Q: The target is a bacterial four helix bundle protein: MDKKIEFSFKRLDVWKIGMKLTNKIYTLLKQFPKEEQFALSAQLKRAVISVPLNIAEGATRRSKKEFIQFIRIALGSLMEVVACLEIAKEQKYSPTVVYEEIEYLIQELYFKLLALEKSLKQLNI

The starting minibinder is: MSERERRRARALRILLRSVRSVVESTLGEGPEALVEKAKRAYPVLARELAEVGMEKFAELGLKGYGAVARFYARLKRAEEAS

Predicted structure:
Amino acid sequence: MDKKIEFSFKRLDVWKIGMKLTNKIYTLLKQFPKEEQFALSAQLKRAVISVPLNIAEGATRRSKKEFIQFIRIALGSLMEVVACLEIAKEQKYSPTVVYEEIEYLIQELYFKLLALEKSLKQLNI
Amino acid sequence: MSERERRRARALRILLRSVRSVVESTLGEGPEALVEKAKRAYPVLARELAEVGMEKFAELGLKGYGAVARFYARLKRAEEAS
Repeated sequence: MDKKIEFSFKRLDVWKIGMKLTNKIYTLLKQFPKEEQFALSAQLKRAVISVPLNIAEGATRRSKKEFIQFIRIALGSLMEVVACLEIAKEQKYSPTVVYEEIEYLIQELYFKLLALEKSLKQLNI
Repeated sequence: MSERERRRARALRILLRSVRSVVESTLGEGPEALVEKAKRAYPVLARELAEVGMEKFAELGLKGYGAVARFYARLKRAEEAS
């Protein structure tokens, strides 16, 4: 049996940050009331999971143009997380400092995804 | 799950799909472009919410667009400070 295969997308900072964000959102979701299980909690979970999944999907494609499209989908999902967090903040499900920590992580990820997109466009490949 | 809960979940899906669509069409363009696109998206969102009996959620949609716009403004300030 071959040794464990290392997927190249796991070396990307954007994937690592996306996974860290996902973990923080799952921890935050433990503080949401059960009434949100099929509403806000479901939407926030779906949106944040979509971020690393689209990064991984795009990174495995043979085409840089395809990778760029998946990055754009991930950026849309990332901003959907921002909208979900605003709704959660208005409901006061968690202390403000928790949301601030998550939002700074989102900011870092957003800039890195844009930088990756620009890098892919500049390679002319 | 109650019908009220089911309608609320559907309303949130409609709302967040609209936010994502506005974001995807304005990626990298800054907060002003997002606000302009949101103004065009709002009447459609309001109609879709009314069709499922949740027209009062339209205000929450405006807050969703606004949150992203404020986040883009924050990103712009952070970029200028670097």

A: All structures and binding effects here are model predictions, and experiments might show otherwise.

Q: Binder Leu16 rests on target Gln43, Glu80 and Cys84, Leu27 on target Arg72 and Leu75, and Leu60 on target Ile87. Is binding gained or reduced with Leu16→Tyr + Leu27→Tyr + Leu60→Tyr?

A: Greatly reduced, the predictions say. Tyr16 trades target Glu80 for Ile87, Tyr27 adds a hydrogen bond to target Glu117, and Tyr60 keeps its partner. The rings may be too bulky together.

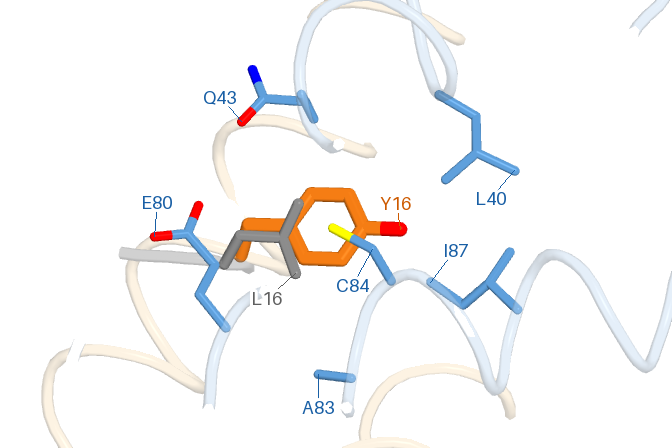
Leu16→Tyr near target Gln43, Cys84 and Ile87, with the old side chain gray, the new orange and the target blue. In every panel, a dashed line is a polar contact in that particular model; the discussion ignores those that don't recur across predictions.

Q: Binder Tyr72 lies against target Met79 and Tyr110, and Leu16 against target Gln43, Glu80 and Cys84. Would ordering Leu16→His + Tyr72→Gln give me a better binder?

A: No, a worse one is predicted. His16 hydrogen-bonds to target Gln43, but Gln72 finds no lasting partner. Both changes probably sacrifice hydrophobic packing.

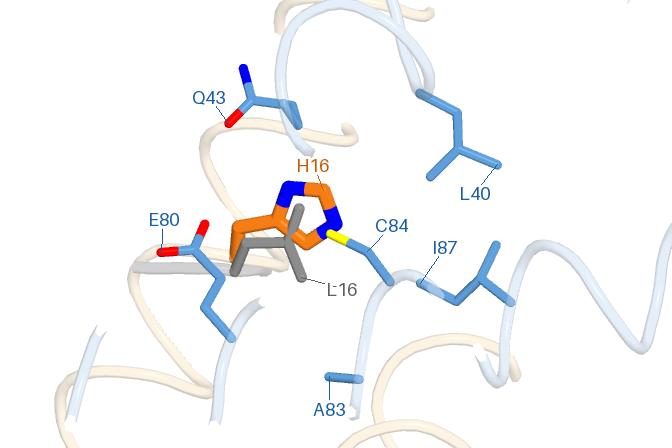
Leu16→His beside target Gln43, Glu80 and Cys84.

Q: Binder Arg8 forms a salt bridge with target Glu36, and Val68 touches target Met79. Verdict on Arg8→Tyr + Val68→Tyr?

A: Strongly detrimental, as modelled. Tyr8 has a hydrogen bond in place of the salt bridge. Tyr68 reaches target Tyr110 while binder Tyr72 loses its contacts, suggesting crowding.

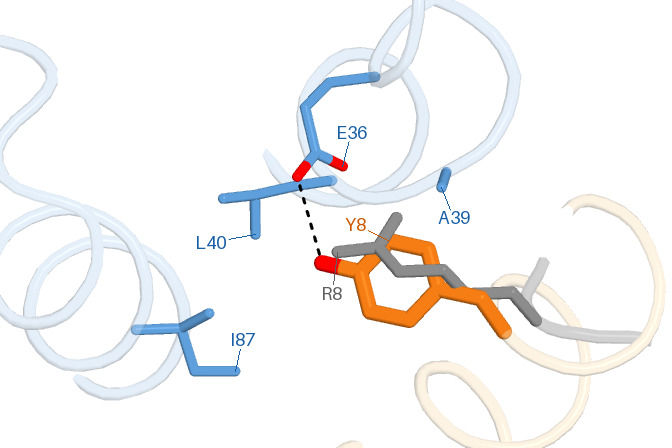
Arg8→Tyr beside target Glu36 and Ala39.

Q: Binder Leu27, in a loop, meets target Arg72 and Leu75. Gly64 grazes target Ala83, and Ala73 has no steady contact. Is binding gained or reduced with Leu27→Ile + Gly64→Ala + Ala73→Leu?

A: Gained, by prediction, so this becomes the parent sequence. The substituted positions keep their contacts, while binder Arg20 gains hydrogen bonds to target Ser77 and the Ile73 backbone. Alanine may steady the binder's third helix, but no substitution can be credited alone.

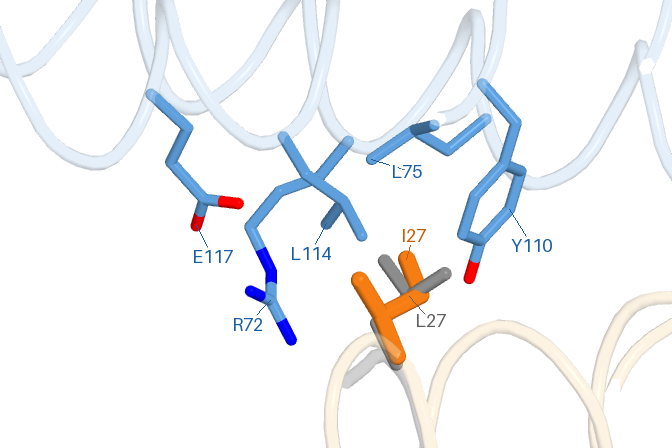
Leu27→Ile beside target Arg72 and Leu75.

Q: Binder Glu24 brushes target Arg72 and Gly76, and Phe71 sits against target Met79, Val82, Ile106 and Gln107. Would ordering Glu24→Leu + Phe71→Leu improve on the parent sequence?

A: Yes, a better binder is expected, and both carry forward. Leu24 stays peripheral, and Leu71 contacts target Met79, Gln107 and Tyr110. Binder Leu15 and Ala64 settle onto target Ile87 and Ala83 respectively, perhaps reflecting a closer fit.

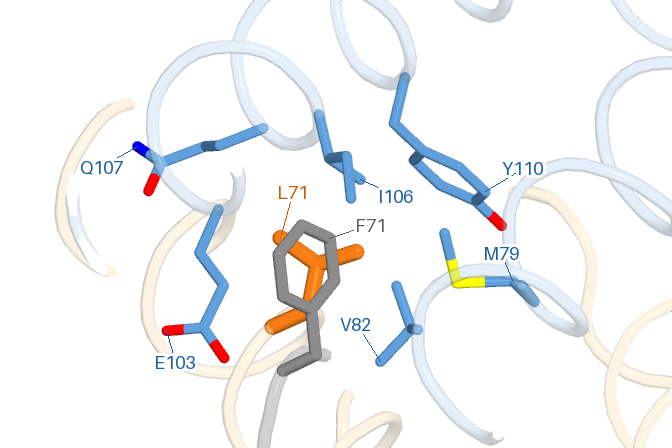
Phe71→Leu among target Met79, Gln107 and Tyr110.

Q: Binder Arg10 has no stable target contact, and Leu71 touches target Met79, Gln107 and Tyr110. Verdict on Arg10→Glu + Leu71→Phe?

A: Predicted to be detrimental. Phe71 regains target Val82 and Ile106, but binder Leu15 and Ala64 lose their new packing. Glu10 makes no contact, so any effect of the charge reversal is presumably indirect.

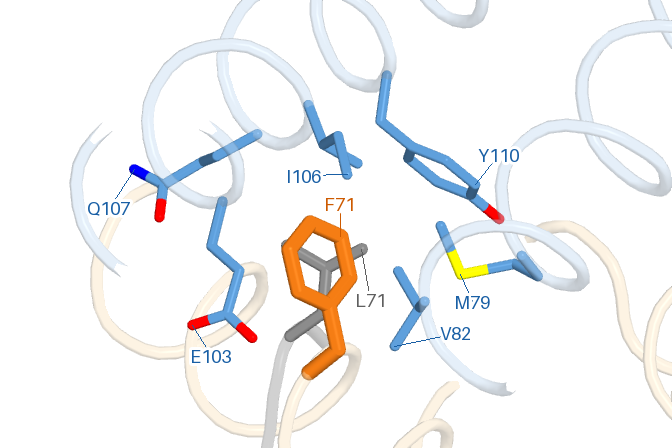
Leu71→Phe among target Met79, Val82 and Ile106.

Q: Binder loop residues Gly30 and Met54 hold no target contact, and Leu71 still meets target Met79, Gln107 and Tyr110. Is binding gained or reduced with Gly30→Ser + Met54→Asp + Leu71→Phe?

A: Gained in the predictions, making this the parent sequence. Phe71 contacts target Met79, Val82, Glu103 and Ile106, and binder Val19, Val23 and Phe57 gain packing. Since Phe71 also appears in the previous mutant, its partners likely matter, though Ser30 and Asp54 stay off the interface.

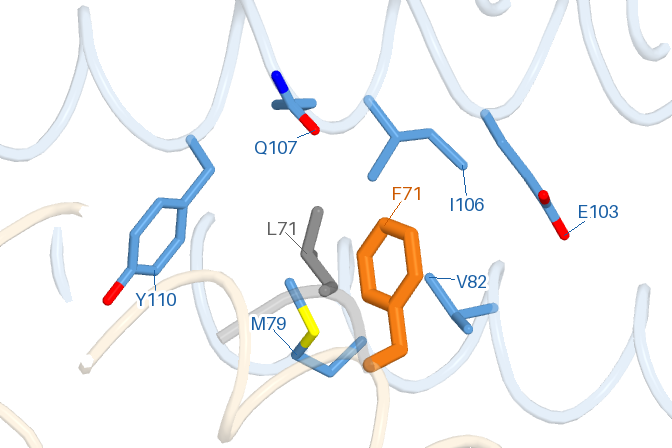
Leu71→Phe among target Met79, Val82, Glu103 and Ile106.

Q: Binder Met1 touches target Phe38, Arg20 pairs with target Glu80 near Arg46, and Val68 rests on target Val82 and Ala83. Would ordering Met1→Phe + Arg20→His + Val68→Ile give me a better binder?

A: No, it is computed to be worse. Phe1 and Ile68 keep the same partners. His20 avoids the like charge of target Arg46 but only hydrogen-bonds to Glu80, so the lost salt bridge may be the cost.

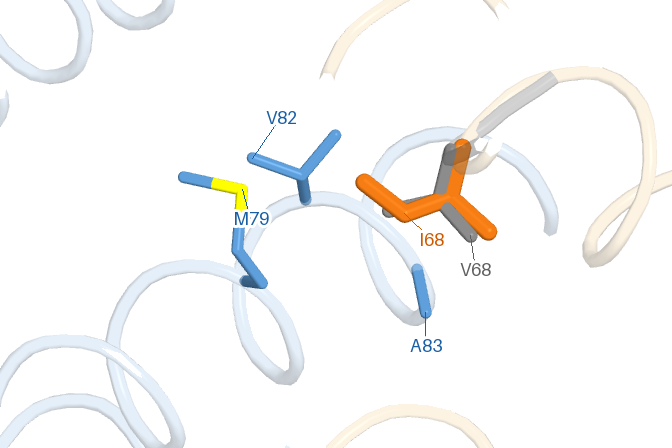
Val68→Ile beside target Met79, Val82 and Ala83.

Q: Binder Lys76 skims target Tyr110, and Arg20 has its salt bridge to target Glu80. Verdict on Arg20→His + Lys76→Trp?

A: Detrimental, as predicted. His20 again gives up the charge pair, Trp76 finds no partner, and binder Glu79 loses target Tyr110 and Leu114. Either substitution could be responsible.

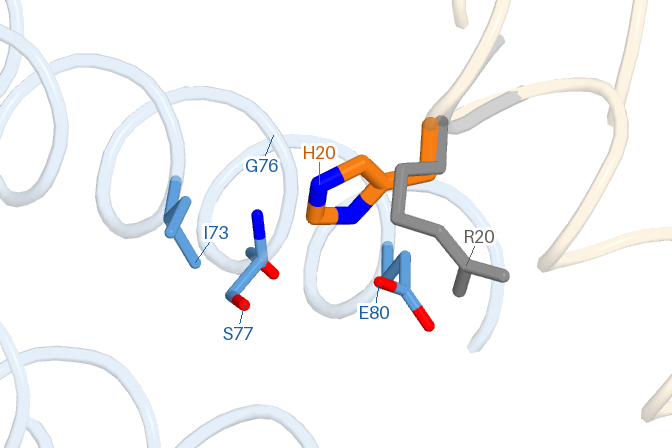
Arg20→His beside target Ile73, Ser77 and Glu80.

Q: Binder Leu15 grazes target Ile87, Ile27 meets target Arg72 and Leu75, and Lys63 pairs with target Glu90. Is binding gained or reduced with Leu15→Gln + Ile27→Ala + Lys63→Asp?

A: Sharply reduced in the prediction, with no reliable bound structure to inspect. Plausibly, Asp63 repels target Glu90 while the other changes remove hydrophobic surface.

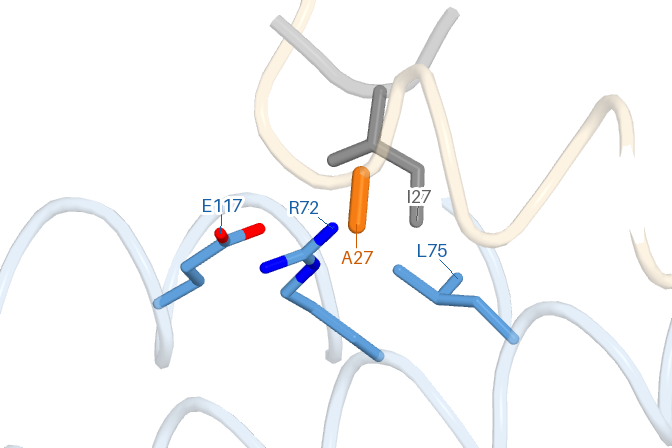
Ile27→Ala with target Arg72, Leu75 and Glu117.

Q: Binder Leu24 brushes target Arg72, Ile73 and Gly76, Ile27 contacts target Arg72 and Leu75, and Glu51 has no steady partner. Would ordering Leu24→Glu + Ile27→Leu + Glu51→Arg give me a better binder?

A: No, an equivalent one is expected, so the parent sequence stays. These positions keep their contacts, suggesting that leucine and isoleucine both suit position 27.

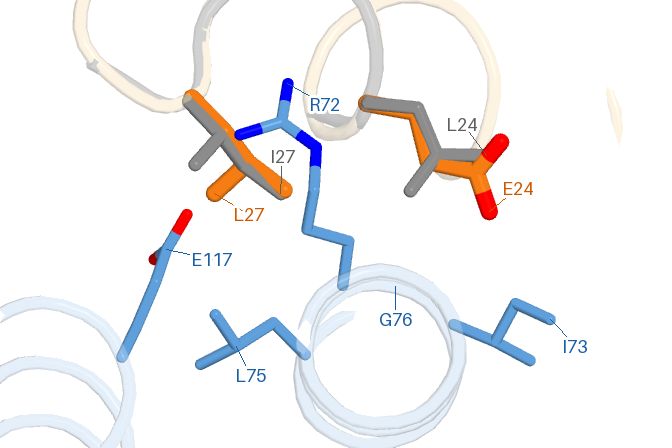
Ile27→Leu and Leu24→Glu near target Arg72, Ile73 and Leu75.

Q: Binder Glu5 just reaches target Glu35, while Glu79 hydrogen-bonds to target Tyr110 and lies on Leu114. Verdict on Glu5→Leu + Glu79→Gln?

A: Neutral, as modelled, and neither is kept. Leu5 rests on target Glu35, and Gln79 preserves both interactions, so the negative charge there seems dispensable.

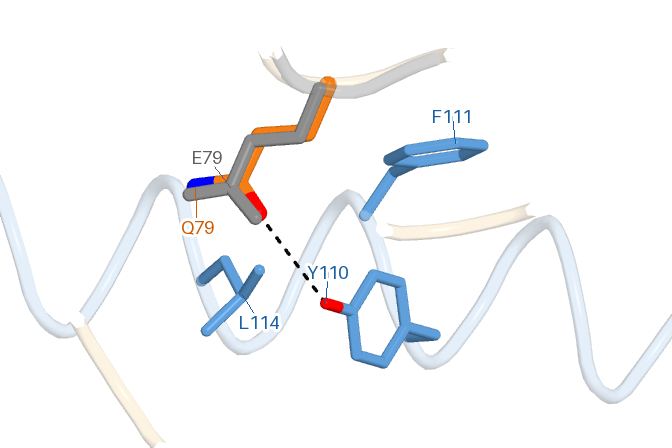
Glu79→Gln beside target Tyr110 and Leu114.

Q: Binder Leu15 grazes target Ile87, Ile27 meets target Arg72 and Leu75, and Tyr72 covers target Met79 and Tyr110. Is binding gained or reduced with Leu15→Ala + Ile27→Asn + Tyr72→Phe?

A: Predicted binding is much reduced. Ala15 loses contact, Asn27 only skims target Arg72 and Lys121, and Phe72 retains just Tyr110. Polar asparagine is probably a poor partner for target Leu75.

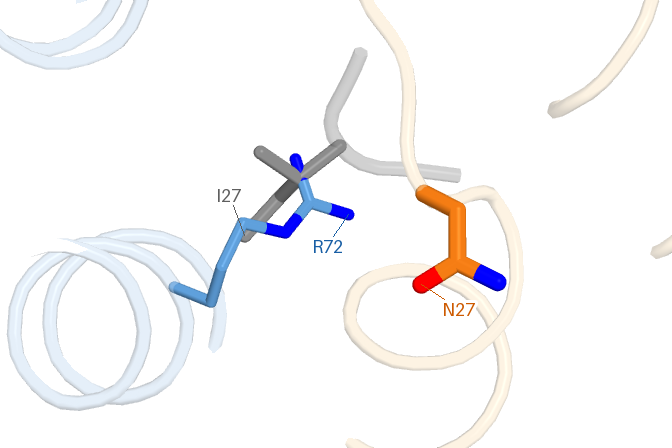
Ile27→Asn near target Arg72, with the old binder laid onto the new pose.

Q: Binder Glu5 brushes target Glu35, Val23 sits on target Gly76 and Met79, and Ala64 on target Ile87. Would ordering Glu5→Arg + Val23→Ser + Ala64→Phe give me a better binder?

A: No, a far worse one is predicted. Arg5 grazes target Phe38, Ser23 loses target Gly76, and Phe64 presses on target Ala83 and Ile87. The ring may wedge the helices apart, while serine offers less hydrophobic cover.

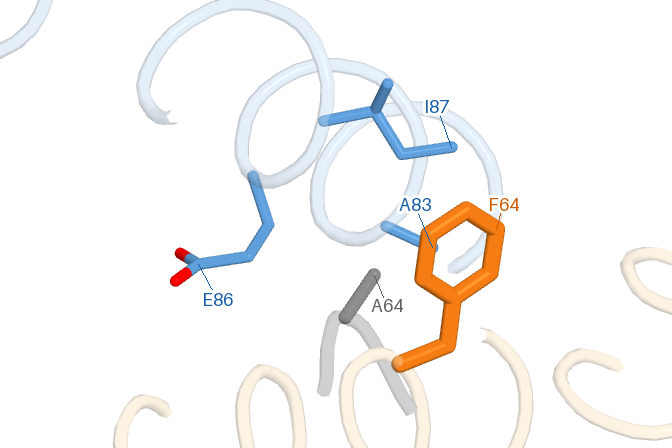
Ala64→Phe beside target Ala83, Glu86 and Ile87.

Q: Binder Met1 touches target Phe38, Val19 target Met79, and Glu79 target Tyr110 and Leu114. Verdict on Met1→Ala + Val19→Glu + Glu79→Arg?

A: Computed to be strongly detrimental. Ala1 keeps its partner, but Glu19 puts a charge against target Met79. Arg79 loses the hydrogen bond and shifts to target Phe111, near the like charge of Lys118. Both charges look unfavorable.

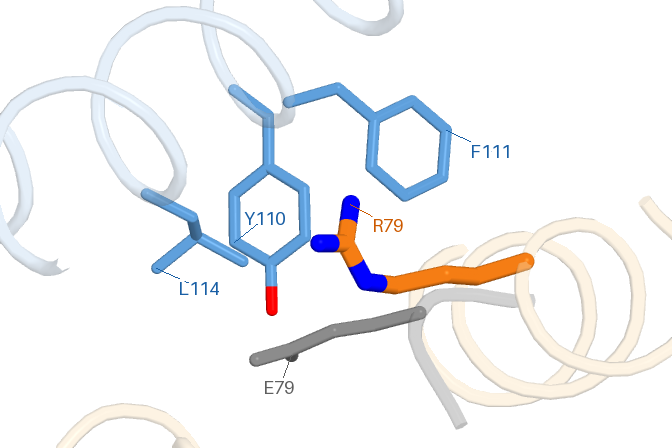
Glu79→Arg near target Tyr110, Phe111 and Leu114.

Q: Binder Val68 contacts target Val82 and Ala83, Phe71 target Met79, Val82, Glu103 and Ile106, and Leu75 target Gln107, Tyr110 and Phe111. Is binding gained or reduced with Val68→Ile + Phe71→Leu + Leu75→Met?

A: Greatly reduced, by prediction. Ile68 and Met75 keep their partners, but Leu71 holds only target Val82. Leucine at 71 belongs to an earlier improvement, so the combination may be what fits badly.

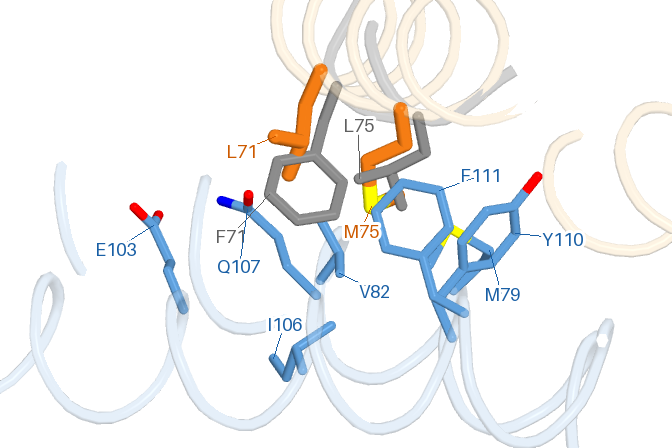
Leu75→Met and Phe71→Leu near target Val82, Tyr110 and Phe111.

Q: Binder Leu24 skims target Arg72, Ile73 and Gly76, and Phe71 lies among target Met79, Val82, Glu103 and Ile106. Would ordering Leu24→Glu + Phe71→Trp give me a better binder?

A: No, a predicted equivalent, leaving the parent sequence unchanged. Glu24 remains marginal, and Trp71 swaps target Glu103 for Gln107. The site apparently has room for a larger ring.

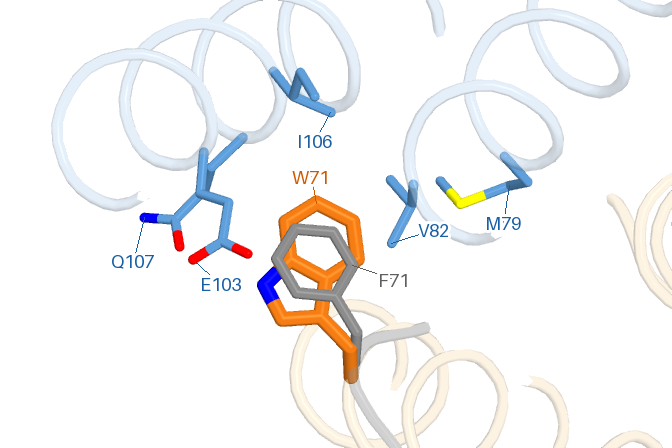
Phe71→Trp among target Met79, Val82, Ile106 and Gln107.

Q: Binder Leu15 grazes target Ile87, and Val68 meets target Val82 and Ala83. Verdict on Leu15→Val + Val68→Leu?

A: Neutral in the predictions, and not adopted. Val15 loses contact, and Leu68 adds target Met79 as binder Phe71 lets go of it, so the packing seems merely redistributed.

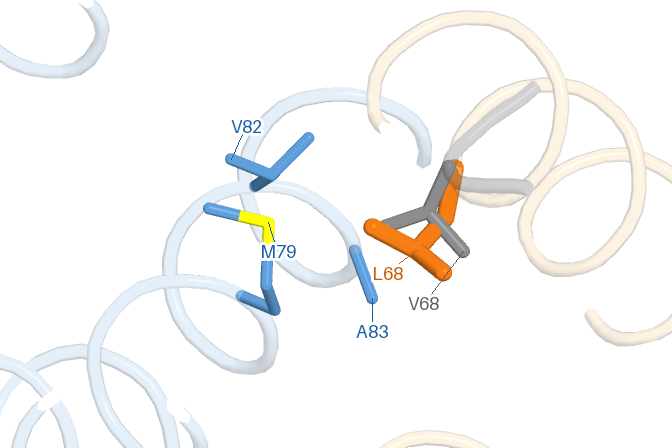
Val68→Leu beside target Met79, Val82 and Ala83.

Q: Binder Leu12 rests on target Ala39, Leu40 and Gln43, Ala67 touches target Glu86, and Lys76 brushes target Tyr110. Is binding gained or reduced with Leu12→Phe + Ala67→Leu + Lys76→Phe?

A: Reduced, as modelled. Phe12 adds target Ile87, and Leu67 and Phe76 gain nothing. Binder Glu79 loses target Tyr110 and Leu114, as it does alongside Trp76, so a ring at 76 may disturb it.

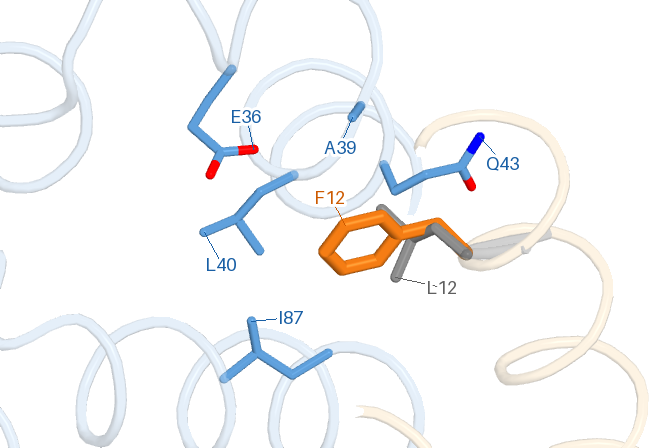
Leu12→Phe among target Ala39, Leu40, Gln43 and Ile87.

Q: Which design is best overall?

A: The parent sequence reached with Gly30→Ser + Met54→Asp + Leu71→Phe, predicted to bind far better than the start. Its net changes are Glu24→Leu + Leu27→Ile + Gly30→Ser + Met54→Asp + Gly64→Ala + Ala73→Leu: MSERERRRARALRILLRSVRSVVLSTIGESPEALVEKAKRAYPVLARELAEVGDEKFAELGLKAYGAVARFYLRLKRAEEAS

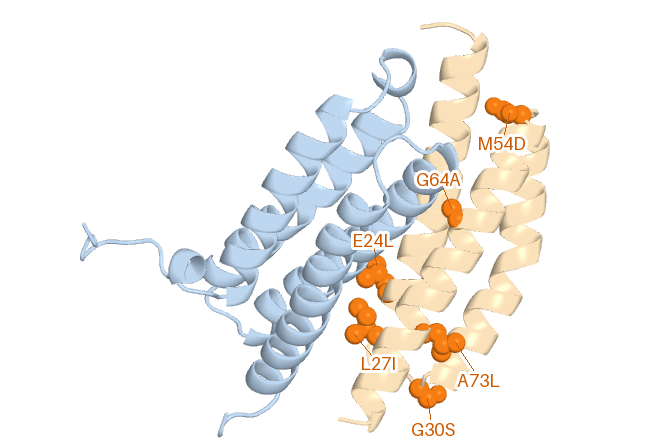
The final complex, target pale blue and binder pale orange, with side chains that differ from the start as orange spheres.

Q: What does this target want from a binder?

A: The predictions favor hydrophobic packing from the binder's first and third helices, though grouped substitutions make each preference an inference. Binder Leu12 and Leu16 cover the region around target Gln43, while Val19, Val23 and Tyr72 gather on target Met79. Position 27 suits isoleucine or leucine against target Leu75. Binder position 64 suits a small residue, 68 valine or leucine, and 71 phenylalanine or tryptophan in this setting, with Leu75 against target Tyr110 and Phe111.

The favored polar contacts join binder Arg8, Arg20 and Lys63 to target Glu36, Glu80 and Glu90 respectively, and glutamate or glutamine at binder position 79 to target Tyr110. The predictions argue against breaking those pairs, making binder positions 16, 19, 23 or 27 polar, and placing aromatic rings at 16, 64, 68 or 76.